User: The target is a PIN domain-containing protein: MLIDTSVLTAMMTDEEEARCFAIRMQTATARMTTPMAAAQAAIDIAARLGLTAVEAGDAVQTFLQLMNIQLLAIPPRAAFLAVEAHDRFGEGRHSTALSLNDCMTYACARYYRQPLLSKSNQFSRTDIEVA

The starting nanobody binder is: QVQLQESGGGLVQAGGSLRLSCTTSGFTLGIIILSWFRQAPGEEREFVGAINLVLSKTYYADSVKGRFTISRDNAKNTFYLQMNSLKTEDTAVYYCAASHVVSNGVTRPSEYDYWGQGTQVTVSS

Modelled complex:
């Protein structure tokens, strides 16, 4: 499964959904995220927990290790898969209104052929498999 | 199936020190919180202290703060409770516990998914 920023942030800041996400991750054969998702999660938890960016980055890295979540590269092809996703589901194009970051997340999940785990329901309105 | 095993309990004189160990084995994926609880005869389990492994933050009950220290050795999958300046009221069975989720409720036994068998600590005057 591909894990987005919203799930990382929810689990690391003890949101109500954290236990539900932990259970769903435990049943997966593979867990992965992207450098963009990990970096955005570090920025978000730094603000929320009153950490420096470096402290939050270390916390995210430790969390990925403990949860056995792989950091996978964003492939060059994801750029054009994201443009395609924006045309079909993007802001100003479709009621789903995916942001550019959402389109990149969609593109990575499609490239790696992984179901997408997200706190947002937006992706269920696309053709991507939701975890 | 996570297995927790405590060791290092025993008899010690008041004012003395003791170090407890908790070794984790089996499938430990997603263990985020490790804690120590204790139980005296006829009482409920009492929170002693915990560590959040993601944030590297420690928490202590007021009754042990300044006397007890939590540490870990990742290479050995071992979690420690260093107990100094022991008092007779520290006499109890000590348990380690583990949780899969990041939680702010570290003091509640219901937040923990796995428990050890316990180790007896007896502090004599």
């Amino acid at each position: 499964m591909l894990i987005d920023t919203s799930v990382l942030t929810a689990m690391m800041t003890d949101e109500e959904e954290a236990r539900c996400f932990a259970i769903r991750m435990q049943t997966a054969t593979a867990r992965m995220t992207t450098p963009m998702a990990a970096a955005q999660a570090a920025i978000d938890i730094a603000a929320r927990l009153g950490l420096t960016a470096v402290e939050a980055g270390d916390a995210v890295q430790t969390f990925l290790q403990l949860m056995n979540i792989q950091l996978l590269a964003i492939p060059p092809r994801a750029a054009f898969l994201a443009v395609e996703a924006h045309d079909r589901f993007g802001e100003g194009r479709h009621s789903t209104a995916l942001s550019l970051n959402d389109c990149m997340t969609y593109a990575c999940a499609r490239y790696y052929r992984q179901p997408l785990l997200s706190k947002s329901n937006q992706f269920s309105r696309t053709d991507i498999e939701v975890a | 199936q996570v297995q927790l095993q405590e060791s290092g309990g025993g008899l010690v004189q008041a004012g003395g020190s003791l170090r407890l160990s908790c070794t984790t084995s089996g499938f430990t994926l997603g263990i985020i919180i490790l804690s120590w609880f204790r139980q005296a005869p006829g009482e409920e389990r009492e929170f002693v202290g915990a560590i959040n492994l993601v944030l590297s933050k420690t928490y202590y009950a007021d009754s042990v703060k300044g006397r007890f220290t939590i540490s870990r050795d990742n290479a050995k999958n071992t979690f420690y409770l260093q107990m100094n300046s022991l008092k007779t009221e520290d006499t109890a069975v000590y348990y380690c516990a583990a949780s899969h989720v990041v939680s702010n409720g570290v003091t509640r036994p219901s937040e923990y998914d796995y428990w050890g068998q316990g180790t007896q600590v007896t502090v004599s005057s």

All structures and outcomes here are computed, with no experimental confirmation.

True or false: the L29→E, N104→E variant is predicted to outperform the starting binder.

Expert: False, it is predicted to underperform. In the parent, L29 rests against target M67 and N68, and the N104 backbone hydrogen-bonds to target D14. The variant cannot be placed reliably. Glutamate plausibly suits neither oily methionine nor acidic aspartate as a neighbour.

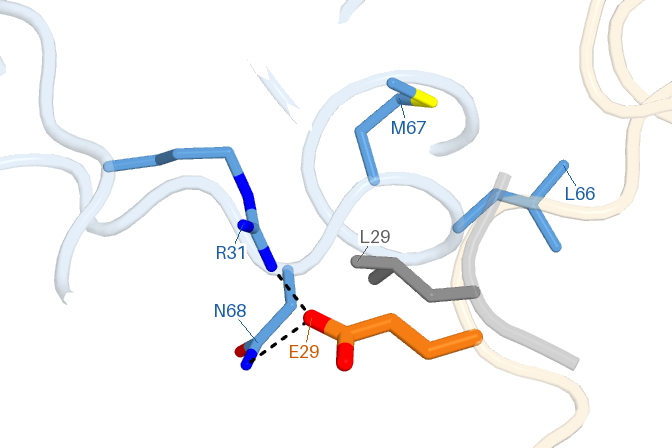
L29→E is shown with the old side chain gray, the new one orange, and target R31, L66, M67 and N68 blue. Dashes in these pictures mark polar contacts in a single prediction; the description keeps to bonds found in a majority of the models.

User: Is L29→H with V101→W harmful or helpful to the complex?

Expert: Harmful, the prediction says. H29 keeps target N68 but loses M67, W101 keeps target R19 but loses A18, and binder V102 leaves target M12. The lost nonpolar contacts may outweigh a new hydrogen bond from binder S103 to target D14.

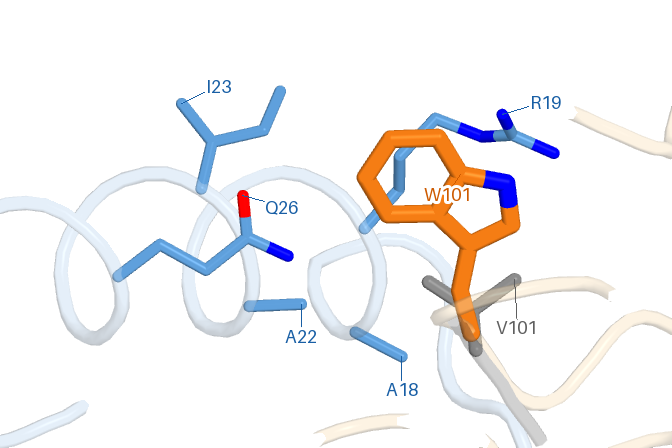
V101→W appears beside target A18, R19 and A22.

User: Summarise the binding consequence of I31→V with E111→K.

Expert: Enhanced predicted binding, making this the new parent. Binder position 111 trades a salt bridge with target R19 for one with D14, and its backbone hydrogen-bonds to R19 despite the like charges. V31 only grazes target L66, as isoleucine does, while binder L29 and I32 gain packing. Lysine seems the likelier contributor, but neither mutation is tested alone.

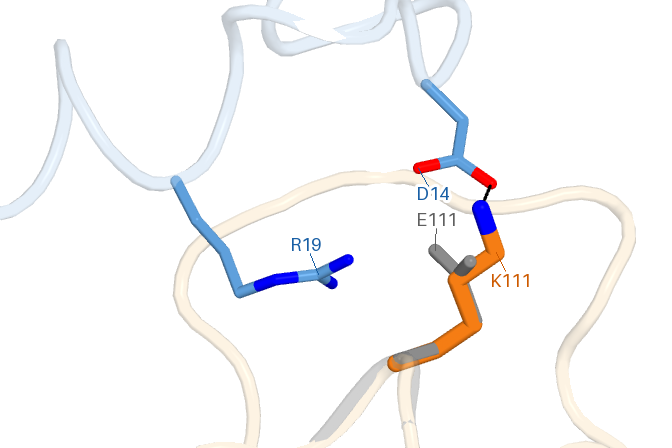
E111→K is shown with target D14 and R19, the old binder overlaid on the new pose.

User: If the binder carries T28→Y and V101→Y, does binding get stronger?

Expert: No, it is predicted to weaken. Y28 finds no stable contact, and position 101 moves from target M11, A18 and R19 toward M12, T13 and E15. The binder shifts, losing G30's backbone hydrogen bond and I32's packing on target L66 and M67, perhaps to accommodate the rings.

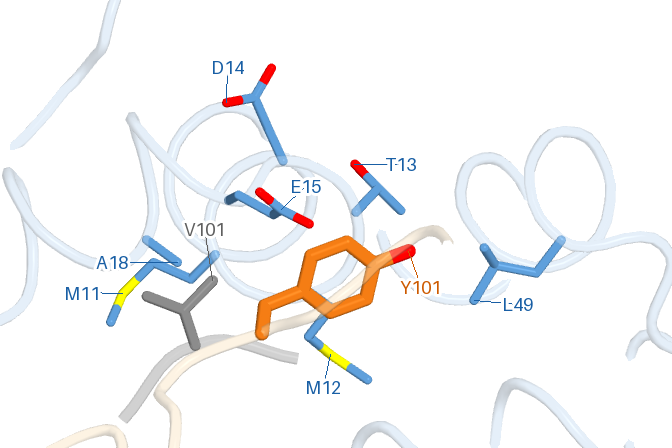
V101→Y appears among target M12, T13, D14 and E15.

User: What would you expect from L29→H with G30→Y?

Expert: Expect far weaker binding. The parent's L29 nestles among target A22, M25, Q26, R31 and M67, while G30 bonds backbone to backbone with target L66. The variant has no dependable pose, so harm from added polarity or bulk is only an inference.

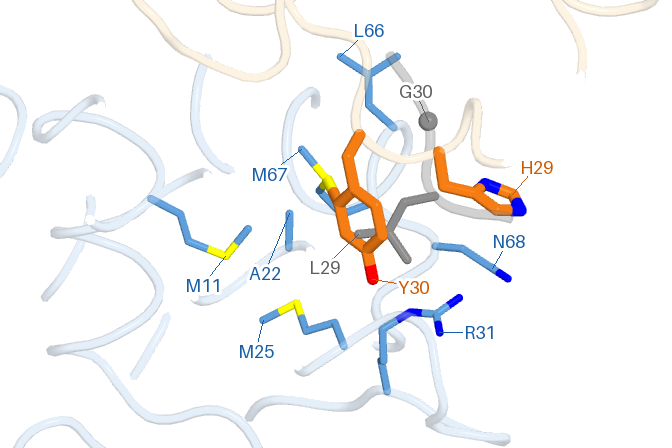
L29→H and G30→Y are drawn with target M25, R31, L66 and M67.

User: Predict the consequence of L55→M with S103→G for target engagement.

Expert: Probably weaker engagement. M55 is modelled packing against target L51 and A59, which leucine only brushes, but G103 loses serine's hydrogen bond to target D14. Glycine may loosen the CDR3 loop, though the two effects cannot be separated.

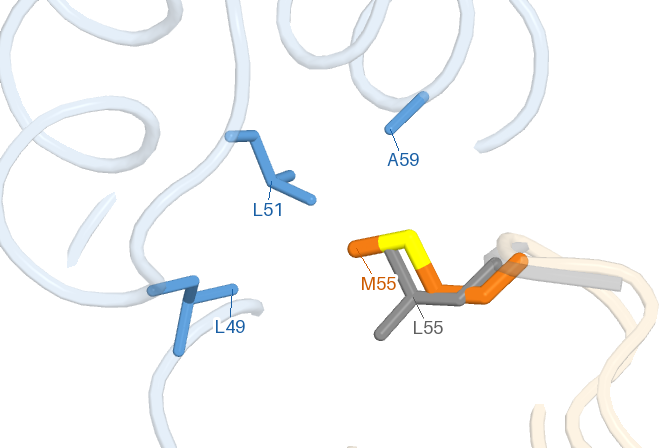
L55→M appears near target L49, L51 and A59.

User: True or false: G30→L alone would outperform the parent.

Expert: False, it is predicted to fall far short. L30 skims target L66 and M67 without glycine's backbone hydrogen bond, and binder L29 loses target A22. This spot in CDR1 may need glycine's small size or backbone freedom.

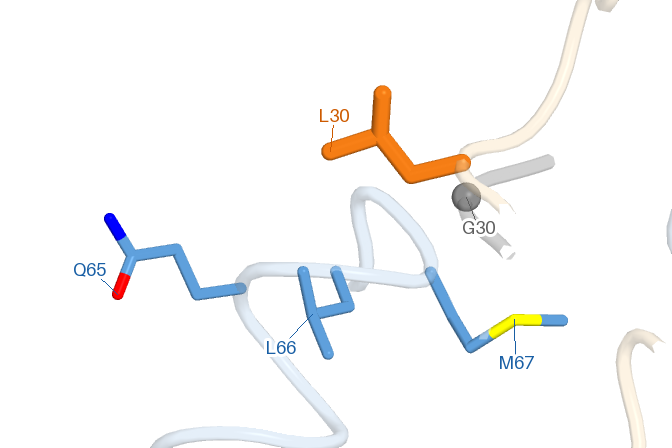
G30→L is shown beside target Q65, L66 and M67.

User: Does I32→L with D113→G harm or help the complex?

Expert: It harms the modelled complex. L32 keeps target F63 but exchanges L66 and M67 for M12, while position 113 swaps faint contact with target R19 for E15. The binder shifts, and although its F27 and V54 gain packing, L29 loses target A22, Q26 and R31. Isoleucine's branching may seat CDR1 better.

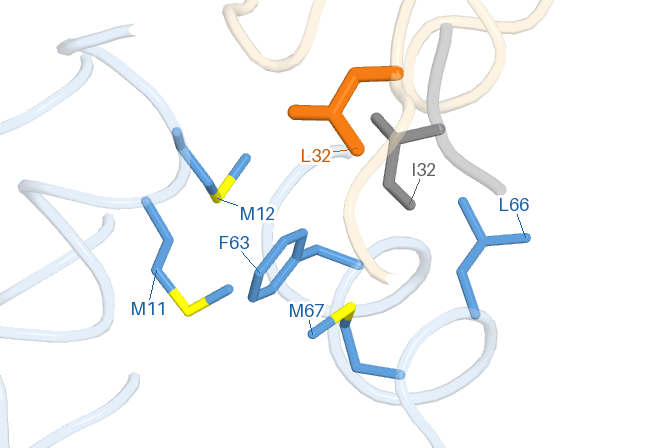
I32→L appears with target M12, F63, L66 and M67.

User: Sum up what L29→F with V54→L does to binding.

Expert: It reduces predicted binding. F29 keeps most of leucine's partners but loses target A22. In CDR2, L54 adds target M12 and T62 to valine's A59 and F63. These contacts do not clearly explain the decline.

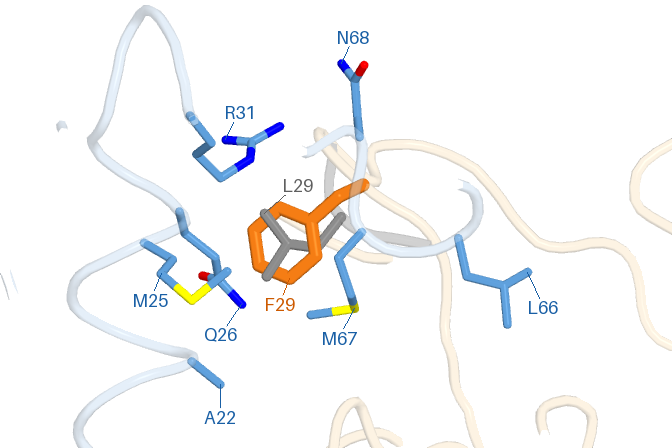
L29→F is drawn among target A22, M25, Q26, R31 and M67.

User: If the binder carries H100→F, does it bind more strongly?

Expert: Yes, in the prediction, and this becomes the parent. Like histidine, F100 lightly touches target M11, A22, F63 and M67, so a nonpolar ring probably suits these oily surroundings better. Binder G26 and T28 gain hydrogen bonds to target Q26, and T28 to target R31, while binder Y114 loses its bond to Q26.

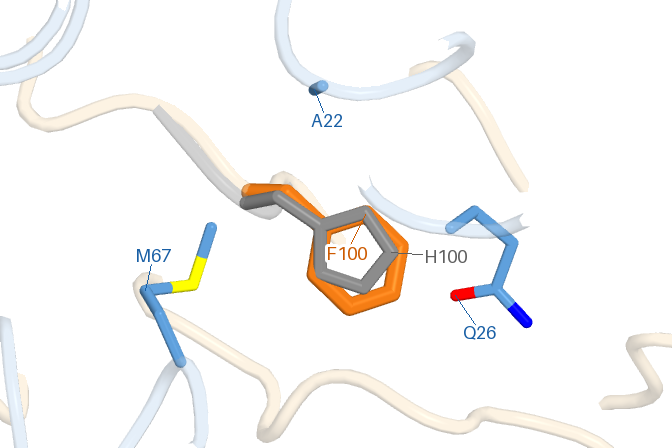
H100→F appears beside target A22, Q26 and M67.

User: What should I expect from K57→R with F100→Q?

Expert: Expect weaker binding, most likely. R57 just reaches target L51, whereas lysine has no lasting contact. Q100 replaces the ring's light nonpolar contacts with a hydrogen bond to target Q26, while binder G26 and T28 lose bonds to that residue, apparently a poor trade.

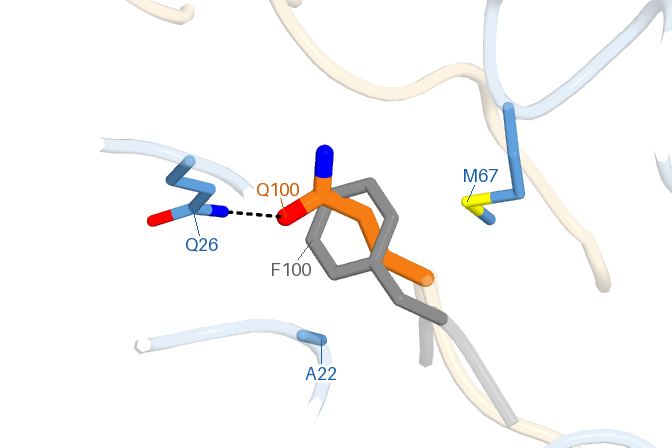
F100→Q is shown with target A22, Q26 and M67.

User: Predict how Y112→D affects engagement.

Expert: Predicted engagement is far weaker. Y112 only brushes target R19. D112 gains a backbone hydrogen bond there but presses against acidic target E15, suggesting charge repulsion. Binder G26 and T28 also lose hydrogen bonds.

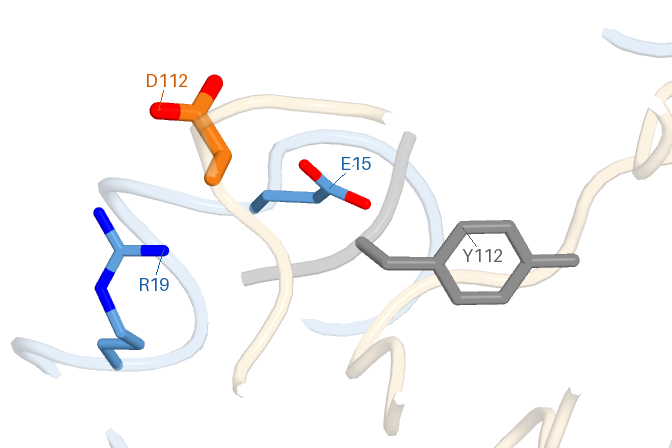
Y112→D appears with target E15 and R19, the old binder overlaid on the new pose.

User: True or false: G30→L with V102→Y would beat the parent.

Expert: False, it is predicted to do far worse. Y102 keeps target M11 and M12 and reaches L49, but loses valine's backbone bond to D14 and packing on F63. L30 retains the backbone bond to target L66 here, so that bond alone is not enough. Since G30→L is very damaging by itself, tyrosine's share is unclear.

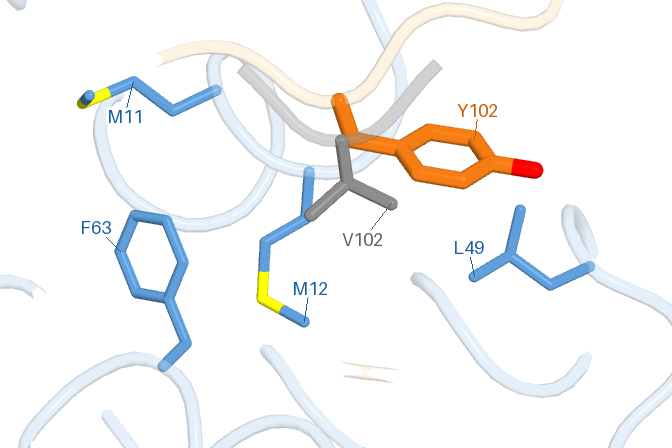
V102→Y is drawn among target M11, M12, L49 and F63.

User: Is T28→Y with Y112→K harmful or helpful?

Expert: Very harmful, by prediction. The parent's T28 hydrogen-bonds to target Q26 and R31, and Y112 lies by target R19. Tyrosine might disrupt those bonds and lysine might repel arginine, but no reliable pose supports either idea.

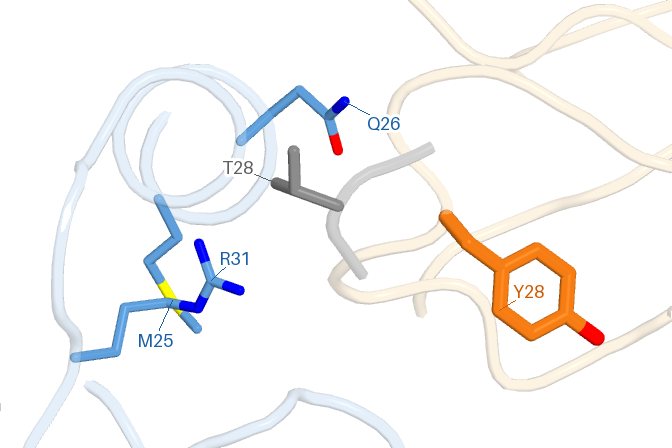
T28→Y is shown near target M25, Q26 and R31, the variant overlaid on the parent's pose.

User: Summarise the consequence of F100→Q alone.

Expert: Reduced predicted binding. Q100 again hydrogen-bonds to target Q26 while binder G26 and T28 lose bonds, and a new salt bridge from binder K111 to target E15 does not compensate. Glutamine is thus unfavorable without K57→R, supporting a nonpolar preference here.

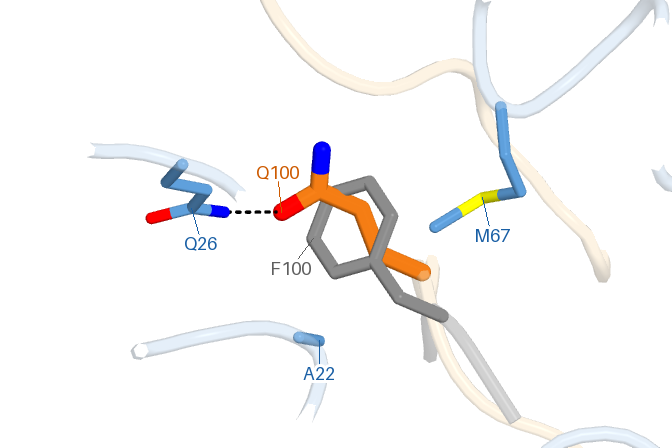
F100→Q appears alongside target A22, Q26 and M67.

User: With S103→L and G105→D, does binding get stronger?

Expert: Yes, it is predicted to strengthen, and this variant becomes the parent. L103 gives up serine's hydrogen bond to target D14 and merely grazes it, as does D105, where glycine has no stable contact. Between them, binder N104 gains packing and a backbone hydrogen bond with D14, though CDR1 loses some bonds. Together the mutations may settle CDR3 into a better shape.

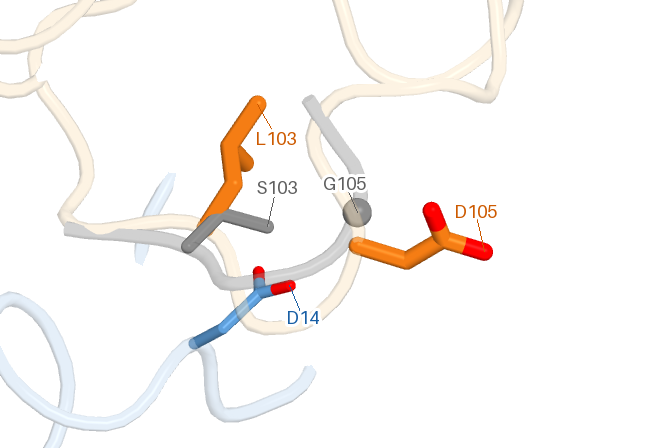
S103→L and G105→D are drawn with target D14.

User: What would you expect from T28→Q with N104→R?

Expert: Expect roughly unchanged binding, so the parent stays. R104 preserves asparagine's contacts with target T13 and D14. Q28 loses threonine's hydrogen bonds to target Q26 and N68, perhaps offset by binder F100 settling against Q26.

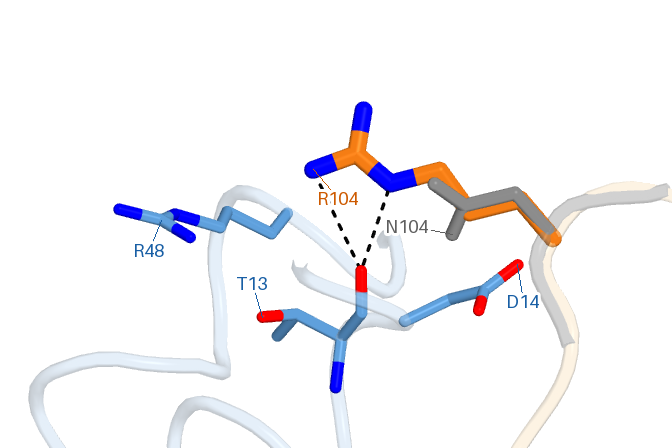
N104→R appears near target T13, D14 and R48.

User: Which design is best overall, and what does this target want?

Expert: The best carries I31→V, H100→F, S103→L, G105→D and E111→K, with a confidently modelled interface and far better predicted binding than the start.

Its sequence is: QVQLQESGGGLVQAGGSLRLSCTTSGFTLGVIILSWFRQAPGEEREFVGAINLVLSKTYYADSVKGRFTISRDNAKNTFYLQMNSLKTEDTAVYYCAASFVVLNDVTRPSKYDYWGQGTQVTVSS

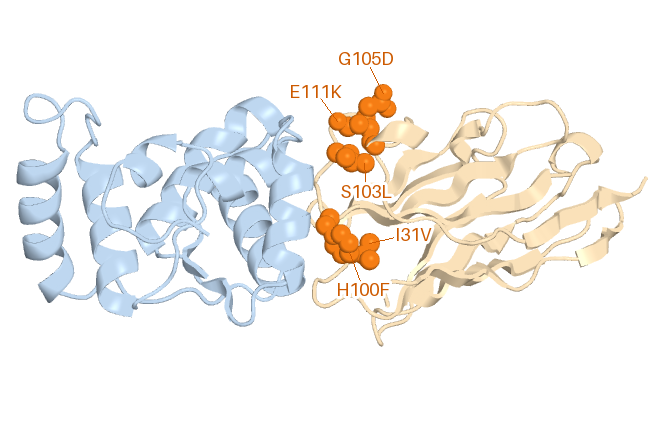
The final complex shows the target pale blue, the binder pale orange, and side chains differing from the start as orange spheres.

The predictions favor aliphatic side chains against the target's helices: binder L29 on M25, Q26, R31 and M67, I32 on F63, L66 and M67, V54 on A59 and F63, V101 on A18 and R19, and V102 on M12 and F63. They also favor glycine at binder position 30, bonded to target L66's backbone, and phenylalanine over histidine or glutamine at 100.

Along the polar edge, the favored design pairs binder K111 with target D14 and binder D113 with target R19. Binder T28 and N104 supply hydrogen bonds, with L103 and D105 favored as a pair.

The predictions argue against bulk at binder position 30 and an acid at 112, near target E15. Variants replacing L29 or putting large rings at 101 or 102 also fare worse, though always alongside another mutation.